# Nanobody substitutions against a human lamin tail domain

The target is the LTD domain of human Lamin tail domain-containing protein 1: EVGQFTSSSLGDVEIAEVNVKGLFVKLINSSLDKEMAIGDHILQQNVNGQTISLYRFLPNIVMQANSTVTVWAAASEAKHQPPSDFLWKEQDKFRASPDCITILCKPNGQAIAWYTPIH

The starting binder is a nanobody (VHH): DVQLVESGGGLVQPGGSLRLSCAASGFTFSRALMGWFRQAPGKEREFIGAIERDIIIPYYEVSEKGRFTISRDNSKNTLYLQMNSLRPEDTAVYYCAARLLSSGSRKFAYWGQGTLVTVSS

A model of the two together, with the target as the first chain:
Amino acid sequence: EVGQFTSSSLGDVEIAEVNVKGLFVKLINSSLDKEMAIGDHILQQNVNGQTISLYRFLPNIVMQANSTVTVWAAASEAKHQPPSDFLWKEQDKFRASPDCITILCKPNGQAIAWYTPIH
Amino acid sequence: DVQLVESGGGLVQPGGSLRLSCAASGFTFSRALMGWFRQAPGKEREFIGAIERDIIIPYYEVSEKGRFTISRDNSKNTLYLQMNSLRPEDTAVYYCAARLLSSGSRKFAYWGQGTLVTVSS
Repeated sequence: EVGQFTSSSLGDVEIAEVNVKGLFVKLINSSLDKEMAIGDHILQQNVNGQTISLYRFLPNIVMQANSTVTVWAAASEAKHQPPSDFLWKEQDKFRASPDCITILCKPNGQAIAWYTPIH
Repeated sequence: DVQLVESGGGLVQPGGSLRLSCAASGFTFSRALMGWFRQAPGKEREFIGAIERDIIIPYYEVSEKGRFTISRDNSKNTLYLQMNSLRPEDTAVYYCAARLLSSGSRKFAYWGQGTLVTVSS
């Protein structure tokens, strides 16, 4: 099962990739000169309008300009190395199937970037 | 030519309802990400919500409270915003926006000129 996805954003932080094996979600700050506070932001996945997973960044996390942040699922066996790499021990794999959308939200729940299938 | 034309704005009393329309042309409407934004005087533009095919992109402020509902009619190339229980703080210019896959941009690239909603007794 192979699907194609597109990324949409309101600002400079985008979801660059949800790994096809579900091992990670990669964010990119596409600004060349502005950092972005992502502390307490929520990375969630929805299927048929229902939230099936929810990861909350710890407070005080900042993405530097022109940088990436990767949230690794437990099955990846990656190291937790903030501020670039965060290990989510509680989630074996992210969902990468074409029925799933991935959404980055502000702490108040406002979506700022999303990763949706192309049909 | 991509065009987005909002309509349905006007003066409404607090507690009232209003439905905004956005007529779209110049692109394949059914395959576009469509969204609503608003800008109150002296404030930054605020995202209200978006719809991509049948998927509503969640937004907590107005949508979580159940007052605003986004929908679209692909047969009429029209995006809608149903606004209920309106309050004076909803006074703003409301903008329709589109992001097209063919544009190469991951952001809303096309904007209407807006329709004014005034909520006042």

Residues are numbered sequentially along each chain, without an antibody numbering scheme. The site includes target Thr6 to Glu14, a stretch offering hydroxyl groups, two acidic side chains and the hydrophobic Leu10. It also takes in target Ile101, Ile103 and much of Asn108 to His119, including Trp114. The binder's CDR3 loop lies along the first stretch, CDR2 meets the later residues, and framework Phe37 and Phe47 cover target Leu10.

All structures here are computed, and every binding outcome is a prediction drawn from a modelled interface. Each mutant is made from and compared with the parent, the best design so far.

## Mutant 1

Q: Binder Arg53 in CDR2 hydrogen-bonds to the backbone of target Pro117 and to target His119, against which it also rests. What does changing arginine 53 to glutamine do?

A: The modelled interface improves, and this mutant becomes the parent. Gln53 still rests on target His119 but makes neither hydrogen bond. A shorter, neutral side chain may fit here more comfortably, though the contacts do not explain the gain.

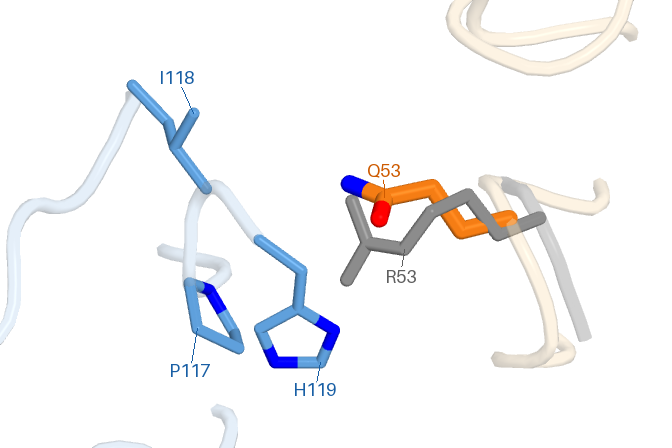
Arginine 53 to glutamine, with the old side chain in gray, the new one in orange, and target Pro117, Ile118 and His119 in blue. Throughout, dashed lines are the polar contacts of just the one model drawn; a bond that most other predictions lack is treated as absent in the text.

## Mutant 2

Q: Binder Tyr59 has no steady contact in this parent. Binder Arg106 touches target Ser7, pairs backbones with Ser9 and forms a salt bridge with Glu14. What follows from changing tyrosine 59 to glutamine and arginine 106 to serine?

A: Predicted binding is about the same, so the parent stays. Ser106 keeps the backbone pairing and hydrogen-bonds to target Ser9 and Glu14, which may offset the lost salt bridge. Gln59 finds no steady partner.

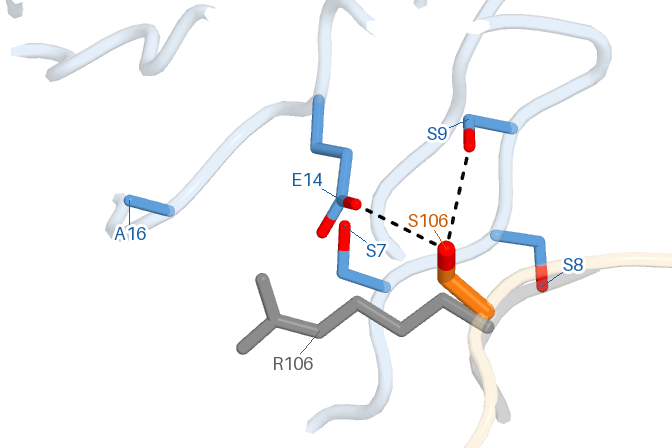
Arginine 106 to serine, beside target Ser7, Ser8, Ser9 and Glu14.

## Mutant 3

Q: Binder Arg99 in CDR3 hydrogen-bonds to target Thr6, Ser8 and the Ser7 backbone. What if arginine 99 to histidine joins the previous pair, tyrosine 59 to glutamine and arginine 106 to serine?

A: Predicted binding is far weaker. His99 reaches only target Ser8, while Gln59 touches target Gln110 and Ser106 bonds as before. Since the pair alone was neutral, histidine is the likely cause, perhaps lacking the reach to span this strand.

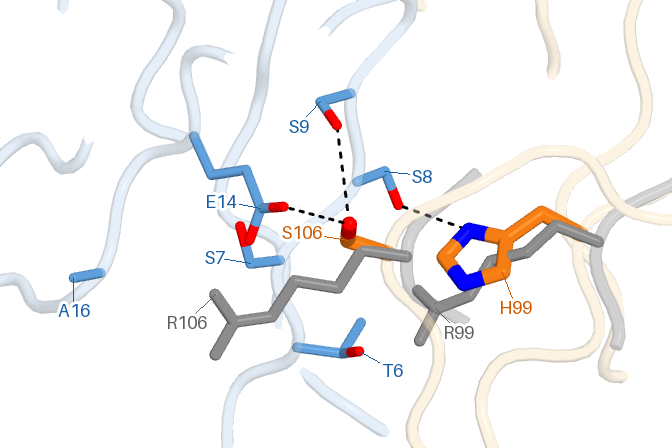
Arginine 99 to histidine and arginine 106 to serine, with target Thr6 to Ser9 and Glu14.

## Mutant 4

Q: Binder Leu101 in CDR3 leans on target Thr6. How does leucine 101 to threonine fare?

A: This mutant is a poorer predicted binder. Thr101 has no lasting contact, and binder Arg99 loses its hydrogen bond to target Thr6. A small polar residue may suit this spot less than one with more hydrophobic surface.

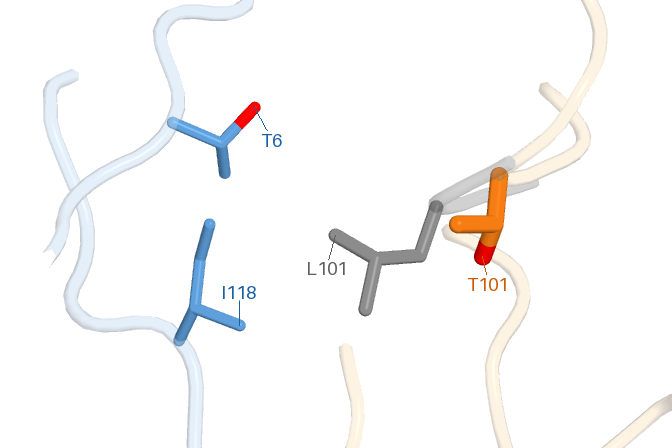
Leucine 101 to threonine, near target Thr6 and Ile118.

## Mutant 5

Q: Binder Leu33, Gln53 and Leu101 touch target Trp114, His119 and Thr6, respectively. What comes of changing leucine 33 to alanine, glutamine 53 to leucine and leucine 101 to isoleucine?

A: The modelled interface deteriorates. Ala33 falls short of target Trp114, Leu53 meets target Ile118 and bonds through its backbone to His119, and Ile101 stays on target Thr6. Uncovering the tryptophan may contribute, but the three effects cannot be separated.

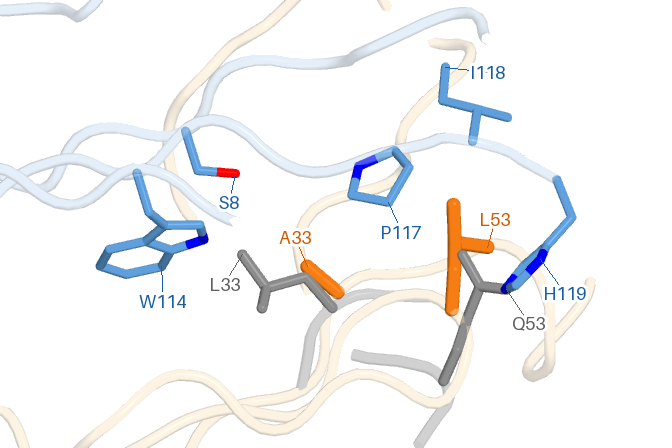
Glutamine 53 to leucine and leucine 33 to alanine, with target Trp114, Ile118 and His119.

## Mutant 6

Q: Binder Arg31 in CDR1 hydrogen-bonds to the backbone of target His119, the residue that binder Gln53 rests on. What happens with arginine 31 to glutamate and glutamine 53 to glycine?

A: The pair is predicted to diminish binding slightly. Neither new residue holds the target. New hydrogen bonds from binder Tyr60 and Glu61 to target Gln110 and Asn108 may soften the loss.

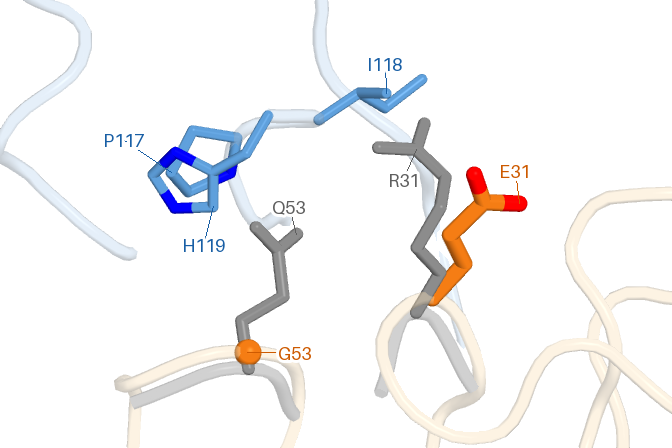
Glutamine 53 to glycine and arginine 31 to glutamate, near target Pro117 to His119.

## Mutant 7

Q: Binder Gln53 touches target His119, binder Pro58 touches target Ile103, and binder Phe108 sits against target Leu10 and Trp114. What is the effect of glutamine 53 to leucine, proline 58 to tryptophan and phenylalanine 108 to methionine?

A: Predicted binding is much weaker. The binder cannot be placed reliably, so its new contacts are unknown. Added bulk at 58, a lost aromatic ring at 108 and lost polarity at 53 are all possible causes.

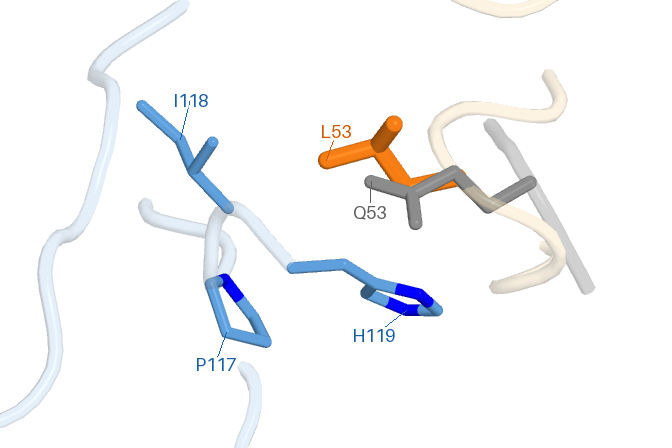
Glutamine 53 to leucine, with target Pro117, Ile118 and His119.

## Mutant 8

Q: Binder Leu101 contacts target Thr6. What does leucine 101 to tyrosine do?

A: The modelled interface is about as good as the parent's, which is retained. Tyr101 touches both target Thr6 and Ile118, while binder Arg31 loses its bond to target His119. There seems to be room for a ring, without a net benefit.

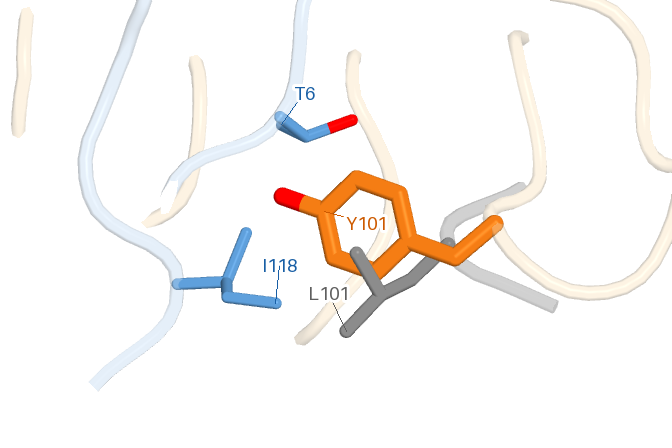
Leucine 101 to tyrosine, beside target Thr6 and Ile118.

## Mutant 9

Q: Binder Arg31 bonds to the target His119 backbone, binder Leu33 lies on target Trp114, and binder Gly104 has no steady partner. How do arginine 31 to glutamate, leucine 33 to valine and glycine 104 to proline fare together?

A: Predicted binding is essentially unchanged, and the parent stays. Glu31 and Pro104 make no lasting contact, and Val33 only grazes target Ser8 and Trp114. New packing by binder Glu52 and Tyr59 may compensate.

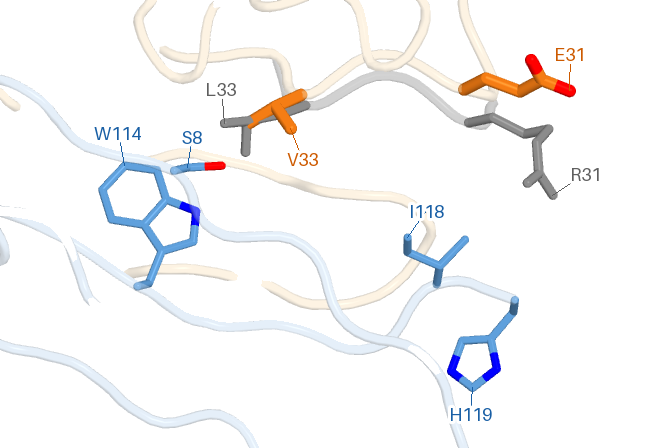
Leucine 33 to valine and arginine 31 to glutamate, with target Ser8, Trp114 and His119.

## Mutant 10

Q: Binder Arg99 hydrogen-bonds along target Thr6, Ser7 and Ser8. What does arginine 99 to leucine do alone?

A: The modelled interface deteriorates sharply. Leu99 merely brushes target Ser8, and the salt bridge from binder Arg106 to target Glu14 also disappears. As with histidine, the result suggests that this hydroxyl-rich strand favors a long hydrogen-bond donor.

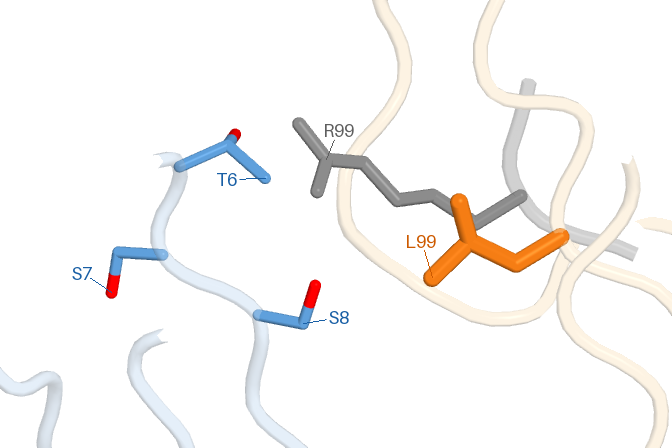
Arginine 99 to leucine, beside target Thr6, Ser7 and Ser8.

## Mutant 11

Q: Binder Gln53 rests against target His119. What happens with glutamine 53 to leucine by itself?

A: This is a far poorer predicted binder. Leu53 only skims target Pro117 and His119, and binder Ile55, Pro58 and Arg99 lose contacts. A branched hydrophobe here may shift how the binder sits. It could also have contributed in mutants 5 and 7, although the smaller loss in mutant 5 suggests that context matters.

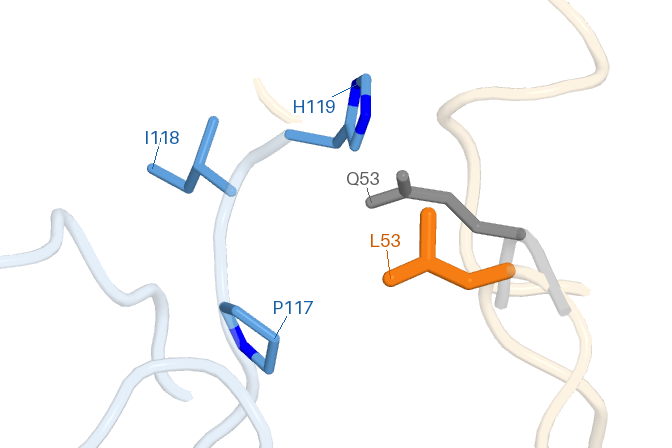
Glutamine 53 to leucine, near target Pro117 to His119.

## Mutant 12

Q: Binder Gln53 and Pro58 touch target His119 and Ile103, respectively. What follows from glutamine 53 to asparagine with proline 58 to serine?

A: Predicted binding is weaker. Asn53 adds a hydrogen bond to target His119, but binder Arg31 loses its own, and Ser58 has no steady contact. Either the shorter amide or the loss of proline could be responsible.

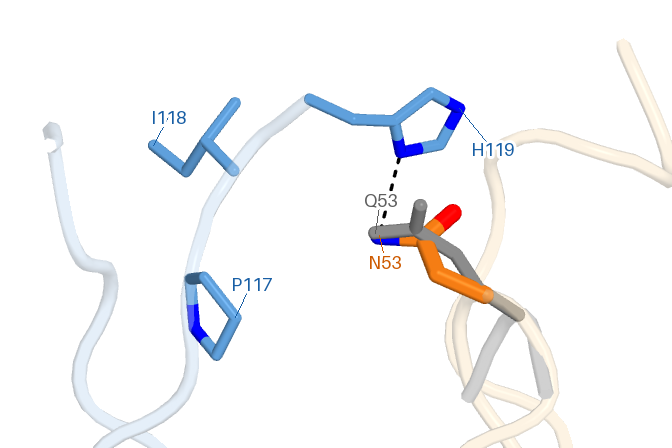
Glutamine 53 to asparagine, with target Pro117, Ile118 and His119.

## Mutant 13

Q: Binder Arg106 contacts target Ser7, Ser9 and Glu14, while binder Lys107 touches target Gly11 and forms a salt bridge with Asp12. What do arginine 106 to serine and lysine 107 to arginine do?

A: They are predicted to boost binding slightly, and both pass into the new parent. Ser106 nestles against target Ser8 and hydrogen-bonds to Ser9 and Glu14. Arg107 keeps the salt bridge and adds a bond to the target Leu10 backbone. Its broad guanidinium group may suit this acidic loop, though it is not tested alone.

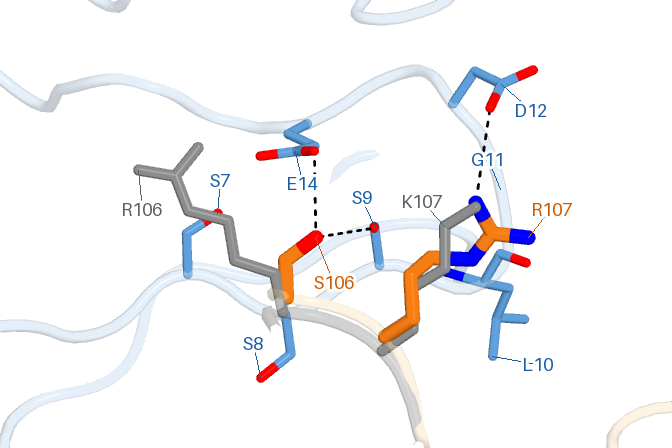
Arginine 106 to serine and lysine 107 to arginine, along target Ser7 to Asp12 and Glu14.

## Mutant 14

Q: Binder Glu52 hydrogen-bonds to target Thr116, binder Arg99 engages target Thr6 to Ser8, and binder Arg107 holds target Leu10 to Asp12. What comes of glutamate 52 to asparagine, arginine 99 to leucine and arginine 107 to glutamine?

A: The mutant is a much poorer predicted binder, with no dependable arrangement on the target. Leucine at 99 was very costly alone and may be explanation enough. The share of the other substitutions is unknown.

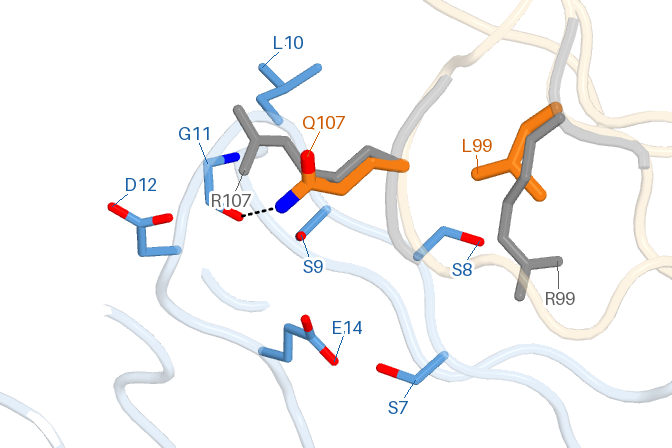
Arginine 107 to glutamine and arginine 99 to leucine, with target Ser7 to Asp12.

## Mutant 15

Q: Binder Gln53 touches target His119, and binder Leu101 now touches target Thr6 and Ile118. How does glutamine 53 to asparagine fare with leucine 101 to threonine?

A: Together they are predicted to diminish binding. Asn53 stays on target His119, but Thr101 loses contact and binder Arg99 again lets go of target Thr6. This echoes mutant 4, although asparagine may contribute too.

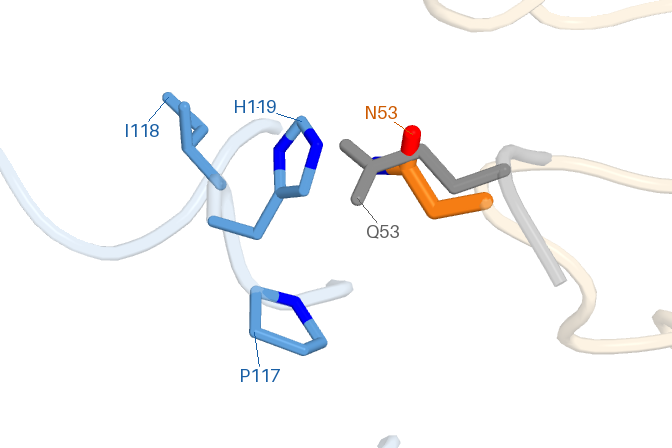
Glutamine 53 to asparagine, beside target Pro117 to His119.

## Mutant 16

Q: In this parent, binder Tyr59 in CDR2 lies against target Gln110. What does tyrosine 59 to glutamine do alone?

A: Predicted binding holds about level, and the parent is kept. Gln59 has no steady partner, while binder Pro58 and Val62 gain contacts with target Ile101 and Asn108. The aromatic ring appears dispensable.

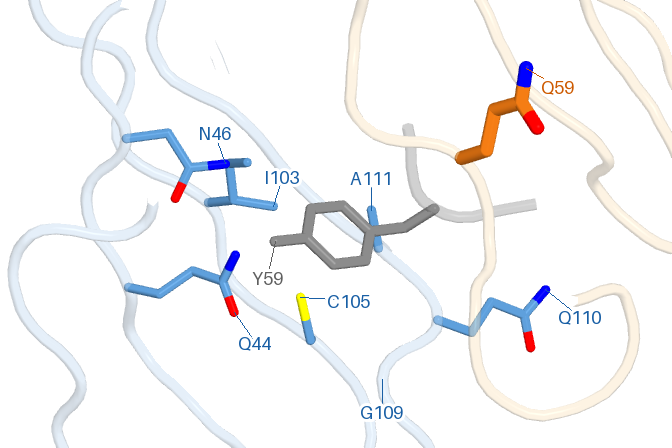
Tyrosine 59 to glutamine, near target Gly109, Gln110 and Ala111.

## Mutant 17

Q: Binder Pro58 grazes target Asn46, binder Tyr59 meets target Gln110, and binder Leu101 touches target Thr6 and Ile118. What happens with proline 58 to serine, tyrosine 59 to glutamine and leucine 101 to valine?

A: The modelled interface improves slightly, and all three are carried forward. Gln59 touches target Gln110 and hydrogen-bonds to the Ala111 backbone, while Ser58 and Val101 make no steady contact. Removing proline may free its neighbor to form that bond, but no substitution can be credited alone. Valine loses contact just as threonine did, so lost packing probably does not fully explain mutant 4.

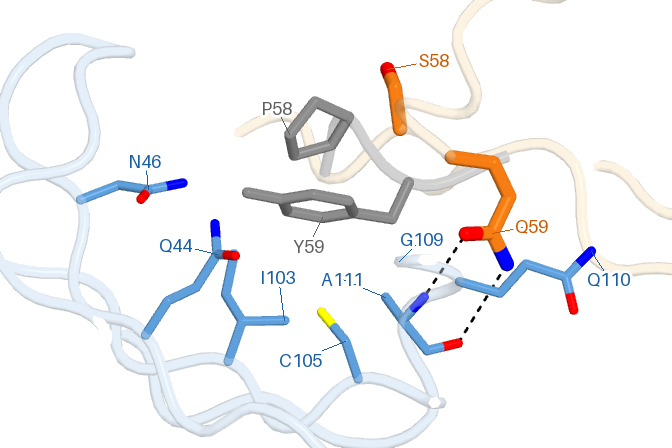
Tyrosine 59 to glutamine and proline 58 to serine, with target Asn46, Ile103, Gln110 and Ala111.

## Mutant 18

Q: Binder Gln53 rests on target His119, binder Arg99 bonds to target Ser7 and Ser8, and binder Arg107 holds target Gly11 and Asp12. What is the effect of glutamine 53 to histidine, arginine 99 to serine and arginine 107 to asparagine?

A: Predicted binding is far weaker, and no trustworthy placement emerges. Shortening both arginines plausibly dismantles much of CDR3's polar network, though histidine may also play a part.

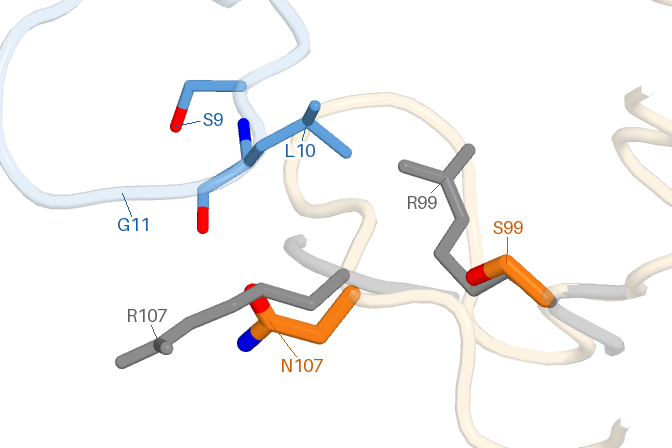
Arginine 107 to asparagine and arginine 99 to serine, with the old binder laid onto the new pose beside target Ser9, Leu10 and Gly11.

## The resulting design

Mutant 17 is the best overall, and a far better predicted binder than the start: DVQLVESGGGLVQPGGSLRLSCAASGFTFSRALMGWFRQAPGKEREFIGAIEQDIIISQYEVSEKGRFTISRDNSKNTLYLQMNSLRPEDTAVYYCAARLVSSGSSRFAYWGQGTLVTVSS

It carries Gln53 from mutant 1, Ser106 and Arg107 from mutant 13, and its own Ser58, Gln59 and Val101. Its interface is modelled with confidence.

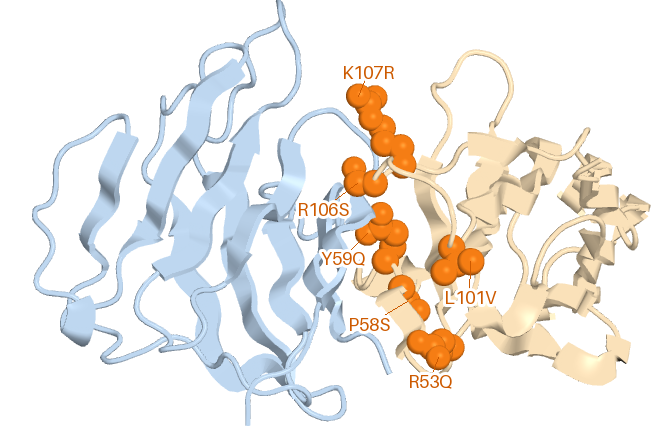
The whole final complex, with the target in pale blue, the binder in pale orange, and side chains that differ from the start as orange spheres.

## What this target wants from a binder

The predictions favor a polar CDR3 along target Ser7 to Glu14. Binder Arg99 supplies long-reaching hydrogen bonds, and every mutant replacing it fares far worse. The favored pair at binder 106 and 107 is serine, bonding to target Glu14, and arginine, pairing with target Asp12.

Hydrophobic packing accompanies this network: binder Phe37, Phe47 and Phe108 cover target Leu10, and binder Leu33, Phe47 and Ile57 meet target Trp114. None is varied alone, so their importance is inferred mainly from contacts.

In CDR2, the predictions favor glutamine at 53 against target His119, and modestly favor Ser58 and Gln59 together with CDR3's Val101. Binder position 101 also accepts leucine or tyrosine. The substitutions to avoid, by these predictions, are leucine at 53, threonine at 101 and shorter side chains at 99.